The target is ribose 5-phosphate isomerase from Clostridiaceae.

Target sequence: MKRYFNDKEKVYSKIINMLCKYQGLSKKELLSILKDESCRYLFFLLVNKYECYDLDILKRDFPSVNKNNMKNNIKKAKEKLLLNKHIRDMYFEAEEVIDRAK

Starting nanobody, numbered sequentially along the chain: DVQLVESGGGLVQPGGSLRLSCAASGFTIFVHIMGWFRQAPGKEREFIGAININDGSTYYAVSEKGRFTISRDNSKNTLYLQMNSLRPEDTAVYYCAAGLPGIKLTDPSQYKYWGQGTLVTVSS

Here is the predicted structure of the unmutated complex.
Amino acid sequence: MKRYFNDKEKVYSKIINMLCKYQGLSKKELLSILKDESCRYLFFLLVNKYECYDLDILKRDFPSVNKNNMKNNIKKAKEKLLLNKHIRDMYFEAEEVIDRAK
Amino acid sequence: DVQLVESGGGLVQPGGSLRLSCAASGFTIFVHIMGWFRQAPGKEREFIGAININDGSTYYAVSEKGRFTISRDNSKNTLYLQMNSLRPEDTAVYYCAAGLPGIKLTDPSQYKYWGQGTLVTVSS
């Protein structure tokens, strides 16, 4: 079965670029902000939504990511989305911006 | 972009009270801190206080102990500064600011987003 790695990598890069553009950040600054757990969970939810939540892609920017913690991270992120209105509002705002930029 | 708009400034008598508002709009996904600063003519911007928007924790400059209160209306994405027992030396332009994770709260140079300011004049 062929993997469409280039398509996932393109979508991942687009998400990074759009977040940087709308926040006025370089990629380095964005990755520093994603050290914050709440910001990282929101980022992982977005990456998962657009089907590029992939170890090989994420490991380049997030060296501590592995198979075991990827499942737990997205489970925790979904729980926060369900329970926290502020996180939901931020996620949907980001989703709308990314969708519009297609 | 994040946009911040302050309102509620004006002329008030010594001993009076005033409530400032800061409406935040735009792409706020990574905003972690919102704060209030002020700048009197010829002086540096002075930290008043800040709130962590994720957990609601507030932080105040020691010099403003007890007179000023920061609060937030999560439903309207609005930050408030309640100022009581105002004195002529409180006359300044008051600024709302927003910061990303990891900033030093009292350092205005580390806040990425700023409003235009609202003038408060305390005079007879």

All structures and binding effects described here are computed predictions that only experiment could confirm.

## Trial 1: Positions 29 and 100

The binder receives two substitutions, I to F at position 29 in CDR1 and L to I at position 100 in CDR3. Predicted binding is weaker, and the starting design remains the incumbent. Its I29 rests against the target's Q23, L42 and M90, and its L100 against target I33. The variant cannot be placed reliably on the target, so contacts do not reveal which change is responsible. Both preserve hydrophobic character, which suggests that size or shape also matters.

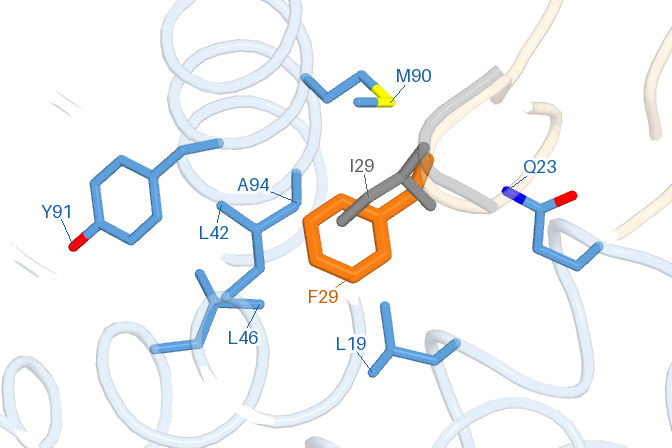
I to F at binder position 29, with the old side chain gray, the new one orange, and target residues including Q23, L42 and M90 blue. In every panel, a dashed line is a polar contact in that particular model; some don't hold up in repeat predictions, and the text doesn't count them.

## Trial 2: Positions 29 and 32

Within CDR1, I to T at position 29 is combined with H to M at position 32. Computed binding goes up sharply, and both substitutions pass into the new incumbent. Binder T29 keeps the contact with target M90, gives up Q23 and L42, and hydrogen-bonds to target E93 through both side chain and backbone. Where binder H32 only grazes target D36, M32 lies against the target's H86 and M90. Elsewhere, binder F30 gains a backbone hydrogen bond to target Q23 but loses touch with L34, and binder N54 gains a hydrogen bond to target S38.

A hydroxyl suits a neighboring carboxylate, and flexible methionine suits a largely nonpolar surface, so either substitution could contribute.

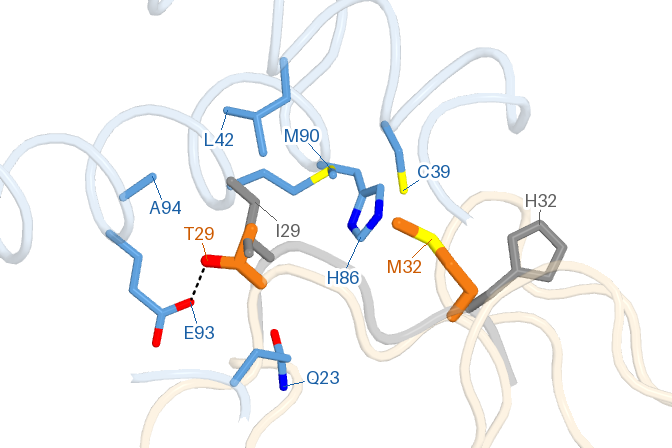
I to T at position 29 and H to M at position 32, with target Q23, H86, M90 and E93.

## Trial 3: Position 30

The substitution F to R at position 30 in CDR1 is strongly disfavored by the calculation. In the incumbent, F30 sits among the target's L19, Q23, L30, I33, C39 and L42 and makes a backbone hydrogen bond to Q23. The arginine variant has no dependable bound arrangement. A likely reason is that this mostly hydrophobic pocket accommodates an aromatic ring but offers little to compensate a buried charge.

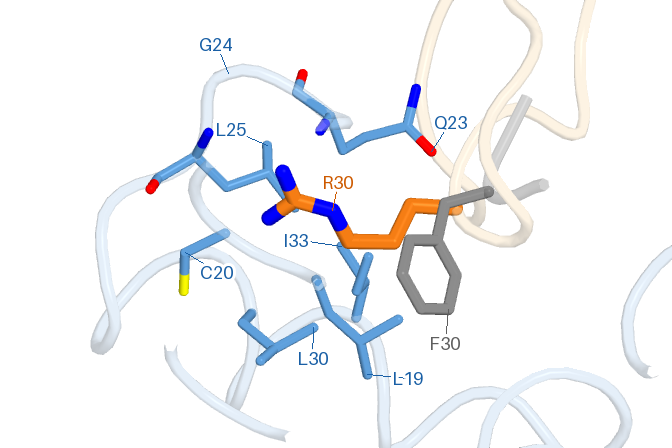
F to R at position 30, overlaid on the earlier design's pose, with target L19, Q23, L30 and I33.

## Trial 4: Position 54

In CDR2, the substitution is N to G at position 54. Predicted binding is stronger, and this variant becomes the incumbent. Binder N54 hydrogen-bonds to target S38 and leans on H86, whereas G54 only brushes H86; the binder's neighboring I53 now settles against that histidine. Since position 54 itself loses contacts, the benefit may be indirect, with glycine's small size and backbone freedom letting the loop fit more comfortably.

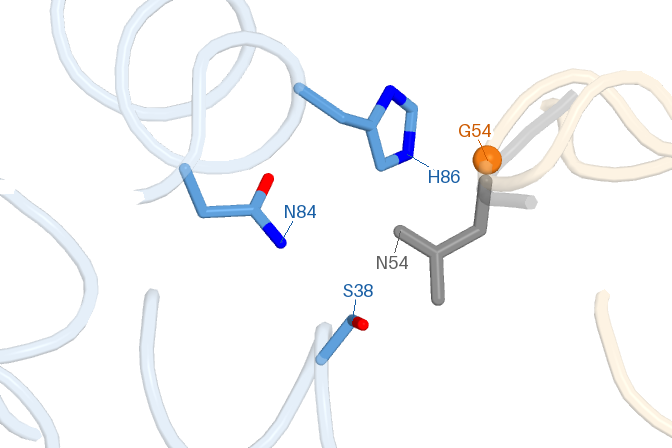
N to G at position 54, with target S38, N84 and H86.

## Trial 5: Positions 27 and 29

This trial pairs F to V at position 27 with T to V at position 29. The calculation favors the pair, and both valines are carried forward. Binder F27 contacts the target's L19, Y22, Q23, E93, A94 and V97, with a backbone hydrogen bond to Q23, while the smaller V27 meets D89, M90 and E93. Binder V29 exchanges threonine's contact with target M90 and hydrogen bonds to E93 for packing against Y22, E93 and A94 and backbone hydrogen bonds to Y22 and Q23. Binder T28 loses its backbone hydrogen bond to target E93.

Position 29 thus takes over several former partners of position 27. This suggests a shift of CDR1 along the target helices, for which neither valine alone can be credited.

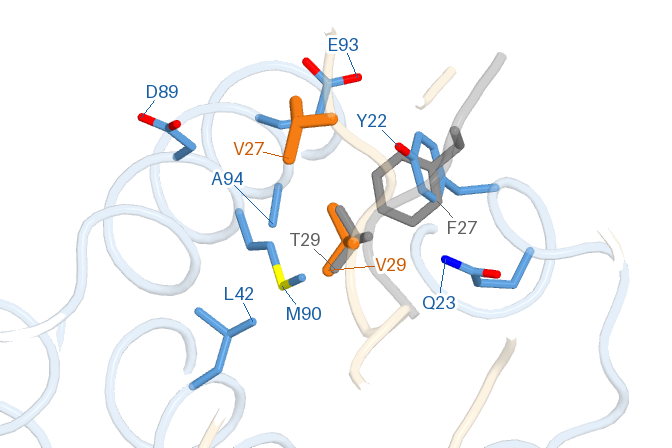
F to V at position 27 and T to V at position 29, with target Y22, Q23, D89, M90 and E93.

## Trial 6: Positions 100 and 101

CDR3 receives L to Y at position 100 and P to Y at position 101. Computed binding goes down steeply, and the incumbent stands. Binder L100 covers the target's L25 and I33, and binder P101 fits against target I33, D36 and C39. No trustworthy complex emerges with the tyrosines. Two large rings may crowd this patch, and removing proline may also loosen the loop.

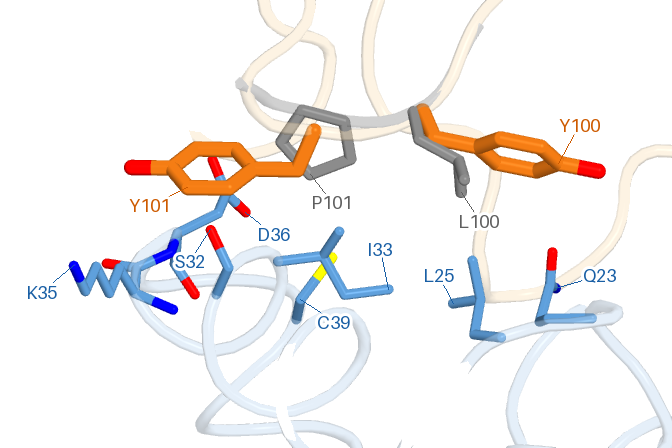
L to Y at position 100 and P to Y at position 101, overlaid on the earlier design's pose, with target L25, I33, D36 and C39.

## Trial 7: Positions 28 and 55

With T to I at position 28 in CDR1 and D to E at position 55 in CDR2, predicted binding is much weaker. Binder residue 28 contacts target Y22 in either form. Binder D55 lies at the fringe of target S38 and K80, but the longer E55 brings its negative charge close to the target's D36 and E37. Also lost are binder V27's contact with target E93 and the backbone hydrogen bonds from binder V29 and N74 to target Y22 and K85, respectively. Charge repulsion is a plausible cause, although the change at 28 may share responsibility.

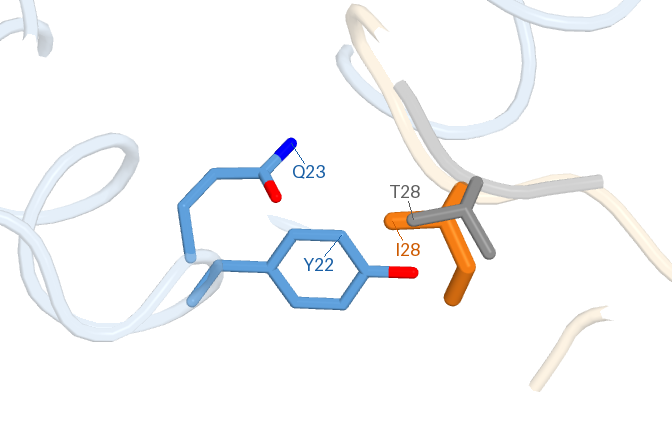
T to I at position 28, with target Y22 and Q23.

## Trial 8: Position 100

A single CDR3 substitution, L to E at position 100, is heavily disfavored by the calculation. The incumbent's leucine lies against the target's L25 and I33, whereas the placement of the glutamate variant is uncertain. These aliphatic partners cannot replace the water around a carboxylate, which probably makes glutamate a poor match.

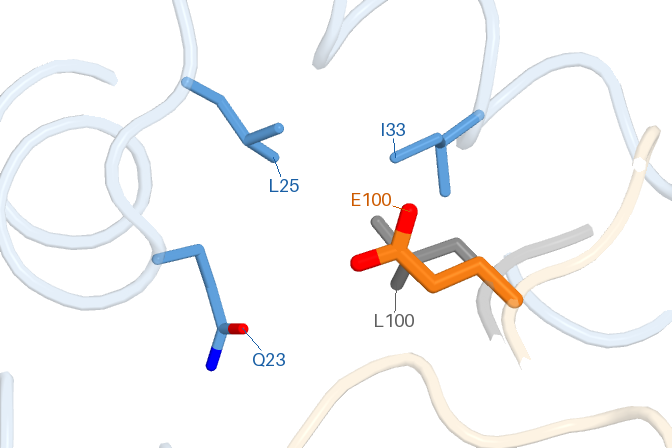
L to E at position 100, with target Q23, L25 and I33.

## Trial 9: Position 30

F to R at position 30 is now tested in a binder carrying V27, V29 and G54. Computed binding again falls far below the incumbent's. Here F30 is surrounded by the target's L19, L30, I33, L34, C39 and L42, and arginine yields no reliable model of the complex. The same result in two backgrounds supports the inference that this pocket needs a nonpolar occupant.

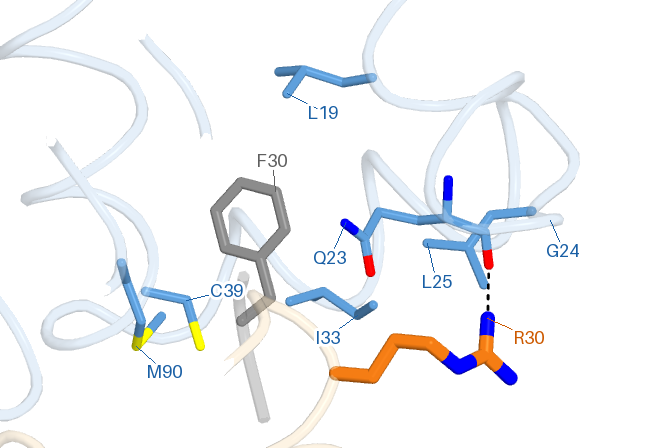
F to R at position 30, with target L19, I33, C39 and M90.

## Trial 10: Position 29

The substitution V to I at position 29 leaves predicted binding essentially unchanged, and the incumbent keeps valine. Both residues make backbone hydrogen bonds to the target's Y22 and Q23 and nestle against its Y22, E93 and A94. The site appears to have room for one more carbon without gaining anything from it.

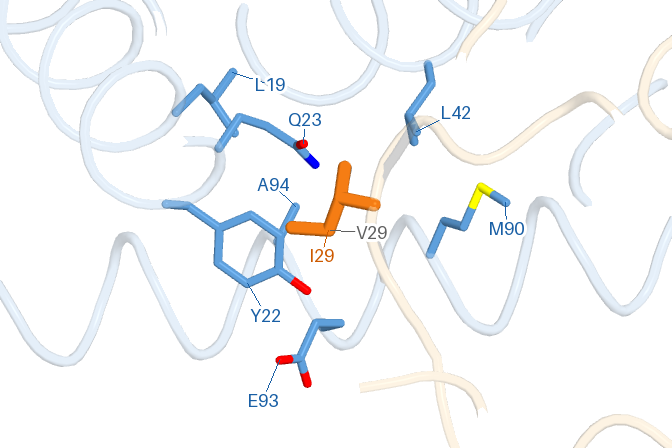
V to I at position 29, with target Y22, Q23, E93 and A94.

## Trial 11: Positions 54 and 55

CDR2 takes G to Q at position 54 and D to Q at position 55. The calculation strongly disfavors the combination. In the current incumbent, G54 forms backbone hydrogen bonds with the target's S38 and K80, residues that binder D55 only skims. The variant's contacts cannot be assigned with confidence. A side chain at 54 may obstruct the backbone's close approach, though its effect is not separated from that at 55.

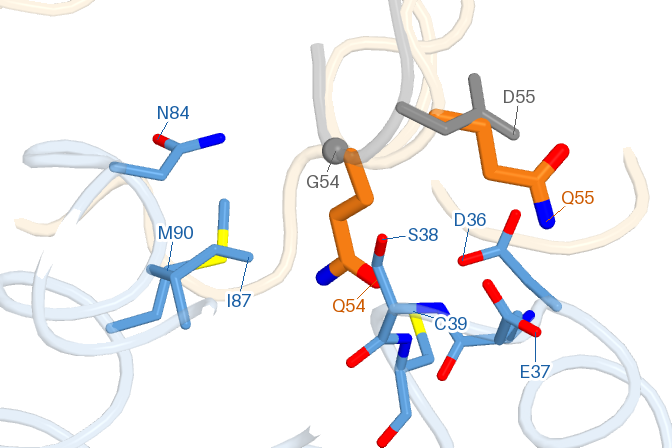
G to Q at position 54 and D to Q at position 55, overlaid on the earlier design's pose, with target D36, E37, S38 and N84.

## Trial 12: Position 101

After P to D at position 101 in CDR3, computed binding drops markedly. The binder's proline ring sits against target I33, D36 and C39, and no convincing bound structure is found with aspartate. The substitution would put a negative charge near target D36 while removing a nonpolar ring that restrains the backbone, and either effect could explain the loss.

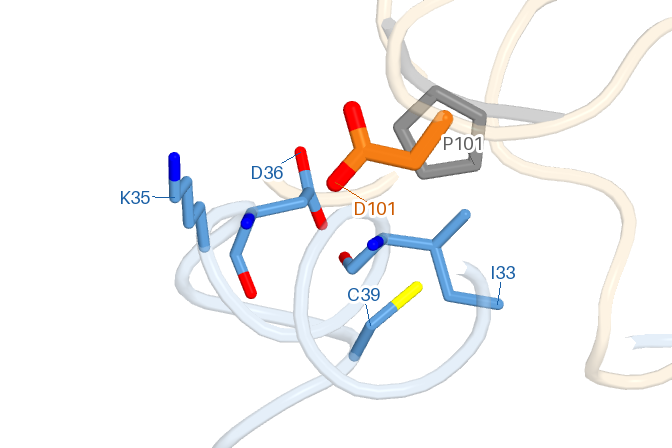
P to D at position 101, overlaid on the earlier design's pose, with target I33, K35, D36 and C39.

## Trial 13: Positions 54 and 101

G to R at position 54 in CDR2 accompanies P to Y at position 101 in CDR3. Predicted binding is far weaker. The incumbent holds G54 close to target S38 and K80 through backbone hydrogen bonds, with P101 against target I33, D36 and C39; how the variant would sit is unresolved. Both substitutions replace a compact residue with a bulky one, so crowding at either site is plausible.

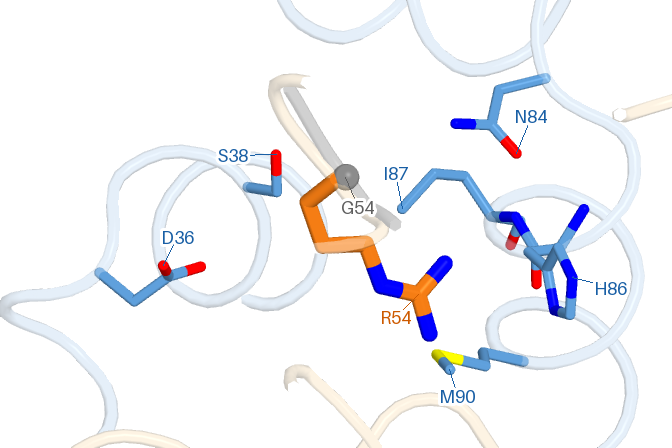
G to R at position 54, overlaid on the earlier design's pose, with target D36, S38, N84 and H86.

## Trial 14: Positions 30 and 101

The substitutions are F to Y at position 30 and P to K at position 101. Together they lower computed binding greatly. The variant lacks a credible placement to compare with binder F30 in the pocket around target L19, L30 and L42, or with binder P101 beside target I33, D36 and C39. Tyrosine may bury a hydroxyl without a partner. Lysine could in principle pair with target D36, but it sacrifices proline's shape, and any benefit is not apparent in this combination.

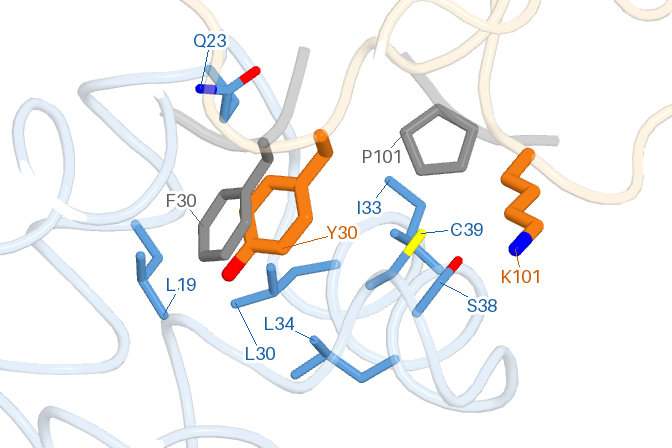
F to Y at position 30 and P to K at position 101, with target L19, L30, I33, L34 and C39.

## Trial 15: Positions 29 and 53

V to W at position 29 in CDR1, together with I to T at position 53 in CDR2, is disfavored by a wide margin in the calculation. The incumbent's V29 lies among target Y22, E93 and A94, and its I53 contacts target H86 and makes a backbone hydrogen bond to N84. The variant's modelled position is too uncertain to interpret. Tryptophan may be too large for a site that accepts valine and isoleucine, while threonine would offer target H86 less nonpolar surface.

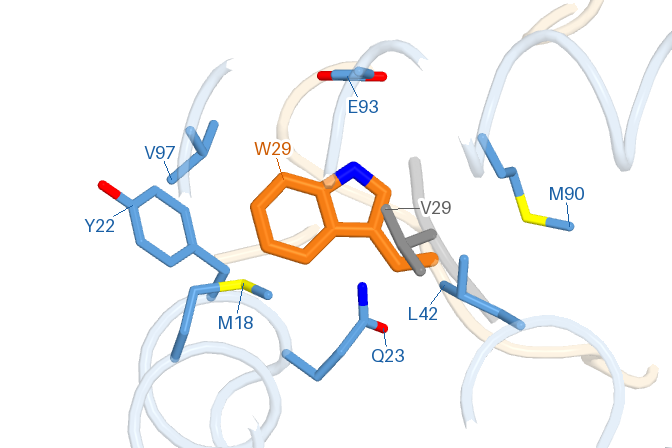
V to W at position 29, with target Y22, Q23, M90 and E93.

## Trial 16: Positions 29 and 52

V to T at position 29 is combined with N to D at position 52 in CDR2. Predicted binding is much weaker, and the incumbent is retained. Its V29 lies against target Y22, E93 and A94, and its N52 hydrogen-bonds to target D36; the variant has no well-defined binding mode. Threonine at 29 appears in earlier incumbents, so suspicion falls on D52, which would replace a hydrogen-bond donor with a like charge beside target D36. However, CDR1 has different contacts in those designs, and threonine may also carry a cost here.

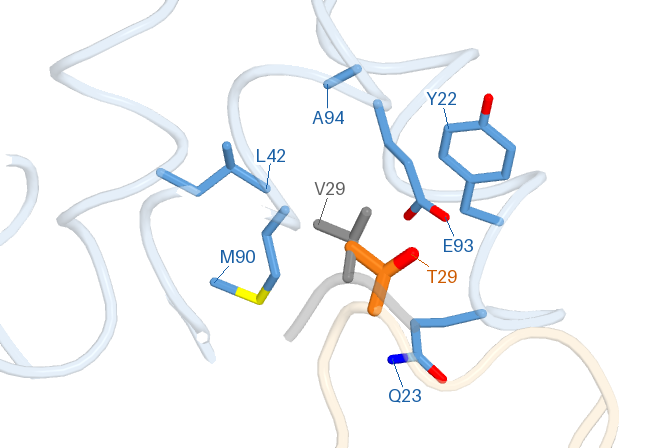
V to T at position 29, with target Y22, Q23, E93 and A94.

## The resulting design and the target's preferences

The best design overall is the incumbent from trial 5, whose predicted binding is far stronger than that of the start and whose interface is modelled with confidence. It differs from the start by F to V at position 27, I to V at position 29, H to M at position 32 and N to G at position 54.

Final sequence: DVQLVESGGGLVQPGGSLRLSCAASGVTVFVMIMGWFRQAPGKEREFIGAINIGDGSTYYAVSEKGRFTISRDNSKNTLYLQMNSLRPEDTAVYYCAAGLPGIKLTDPSQYKYWGQGTLVTVSS

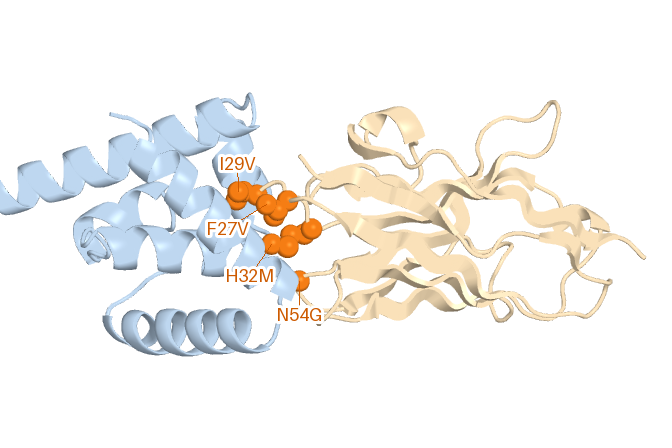
The whole final complex, with the target pale blue, the binder pale orange and side chains that differ from the start as orange spheres.

The predictions favor a binder with a largely hydrophobic CDR1. Phenylalanine at 30 fills the target's nonpolar pocket, valine or isoleucine at 29 sits beside target Y22, valine at 27 meets target M90, and methionine at 32 reaches target S38, C39, I87 and M90. In CDR3, nonpolar L100 and compact P101 extend this surface around target I33. CDR2 adds hydrogen bonds, from an amide at 52 to target D36 and through backbone interactions at I53 and G54. The binder's framework residues N74 and N77, which no trial varies, hydrogen-bond to the target's K85 and to its H86 and D89, respectively.

The predictions argue most directly against arginine at 30 and acidic residues at 100 and 101. Less certainly, because the evidence comes from paired substitutions, they also disfavor aromatic bulk at 29, 100 and 101, tyrosine at 30, long side chains at 54, and carboxylates brought close to the target's D36 and E37.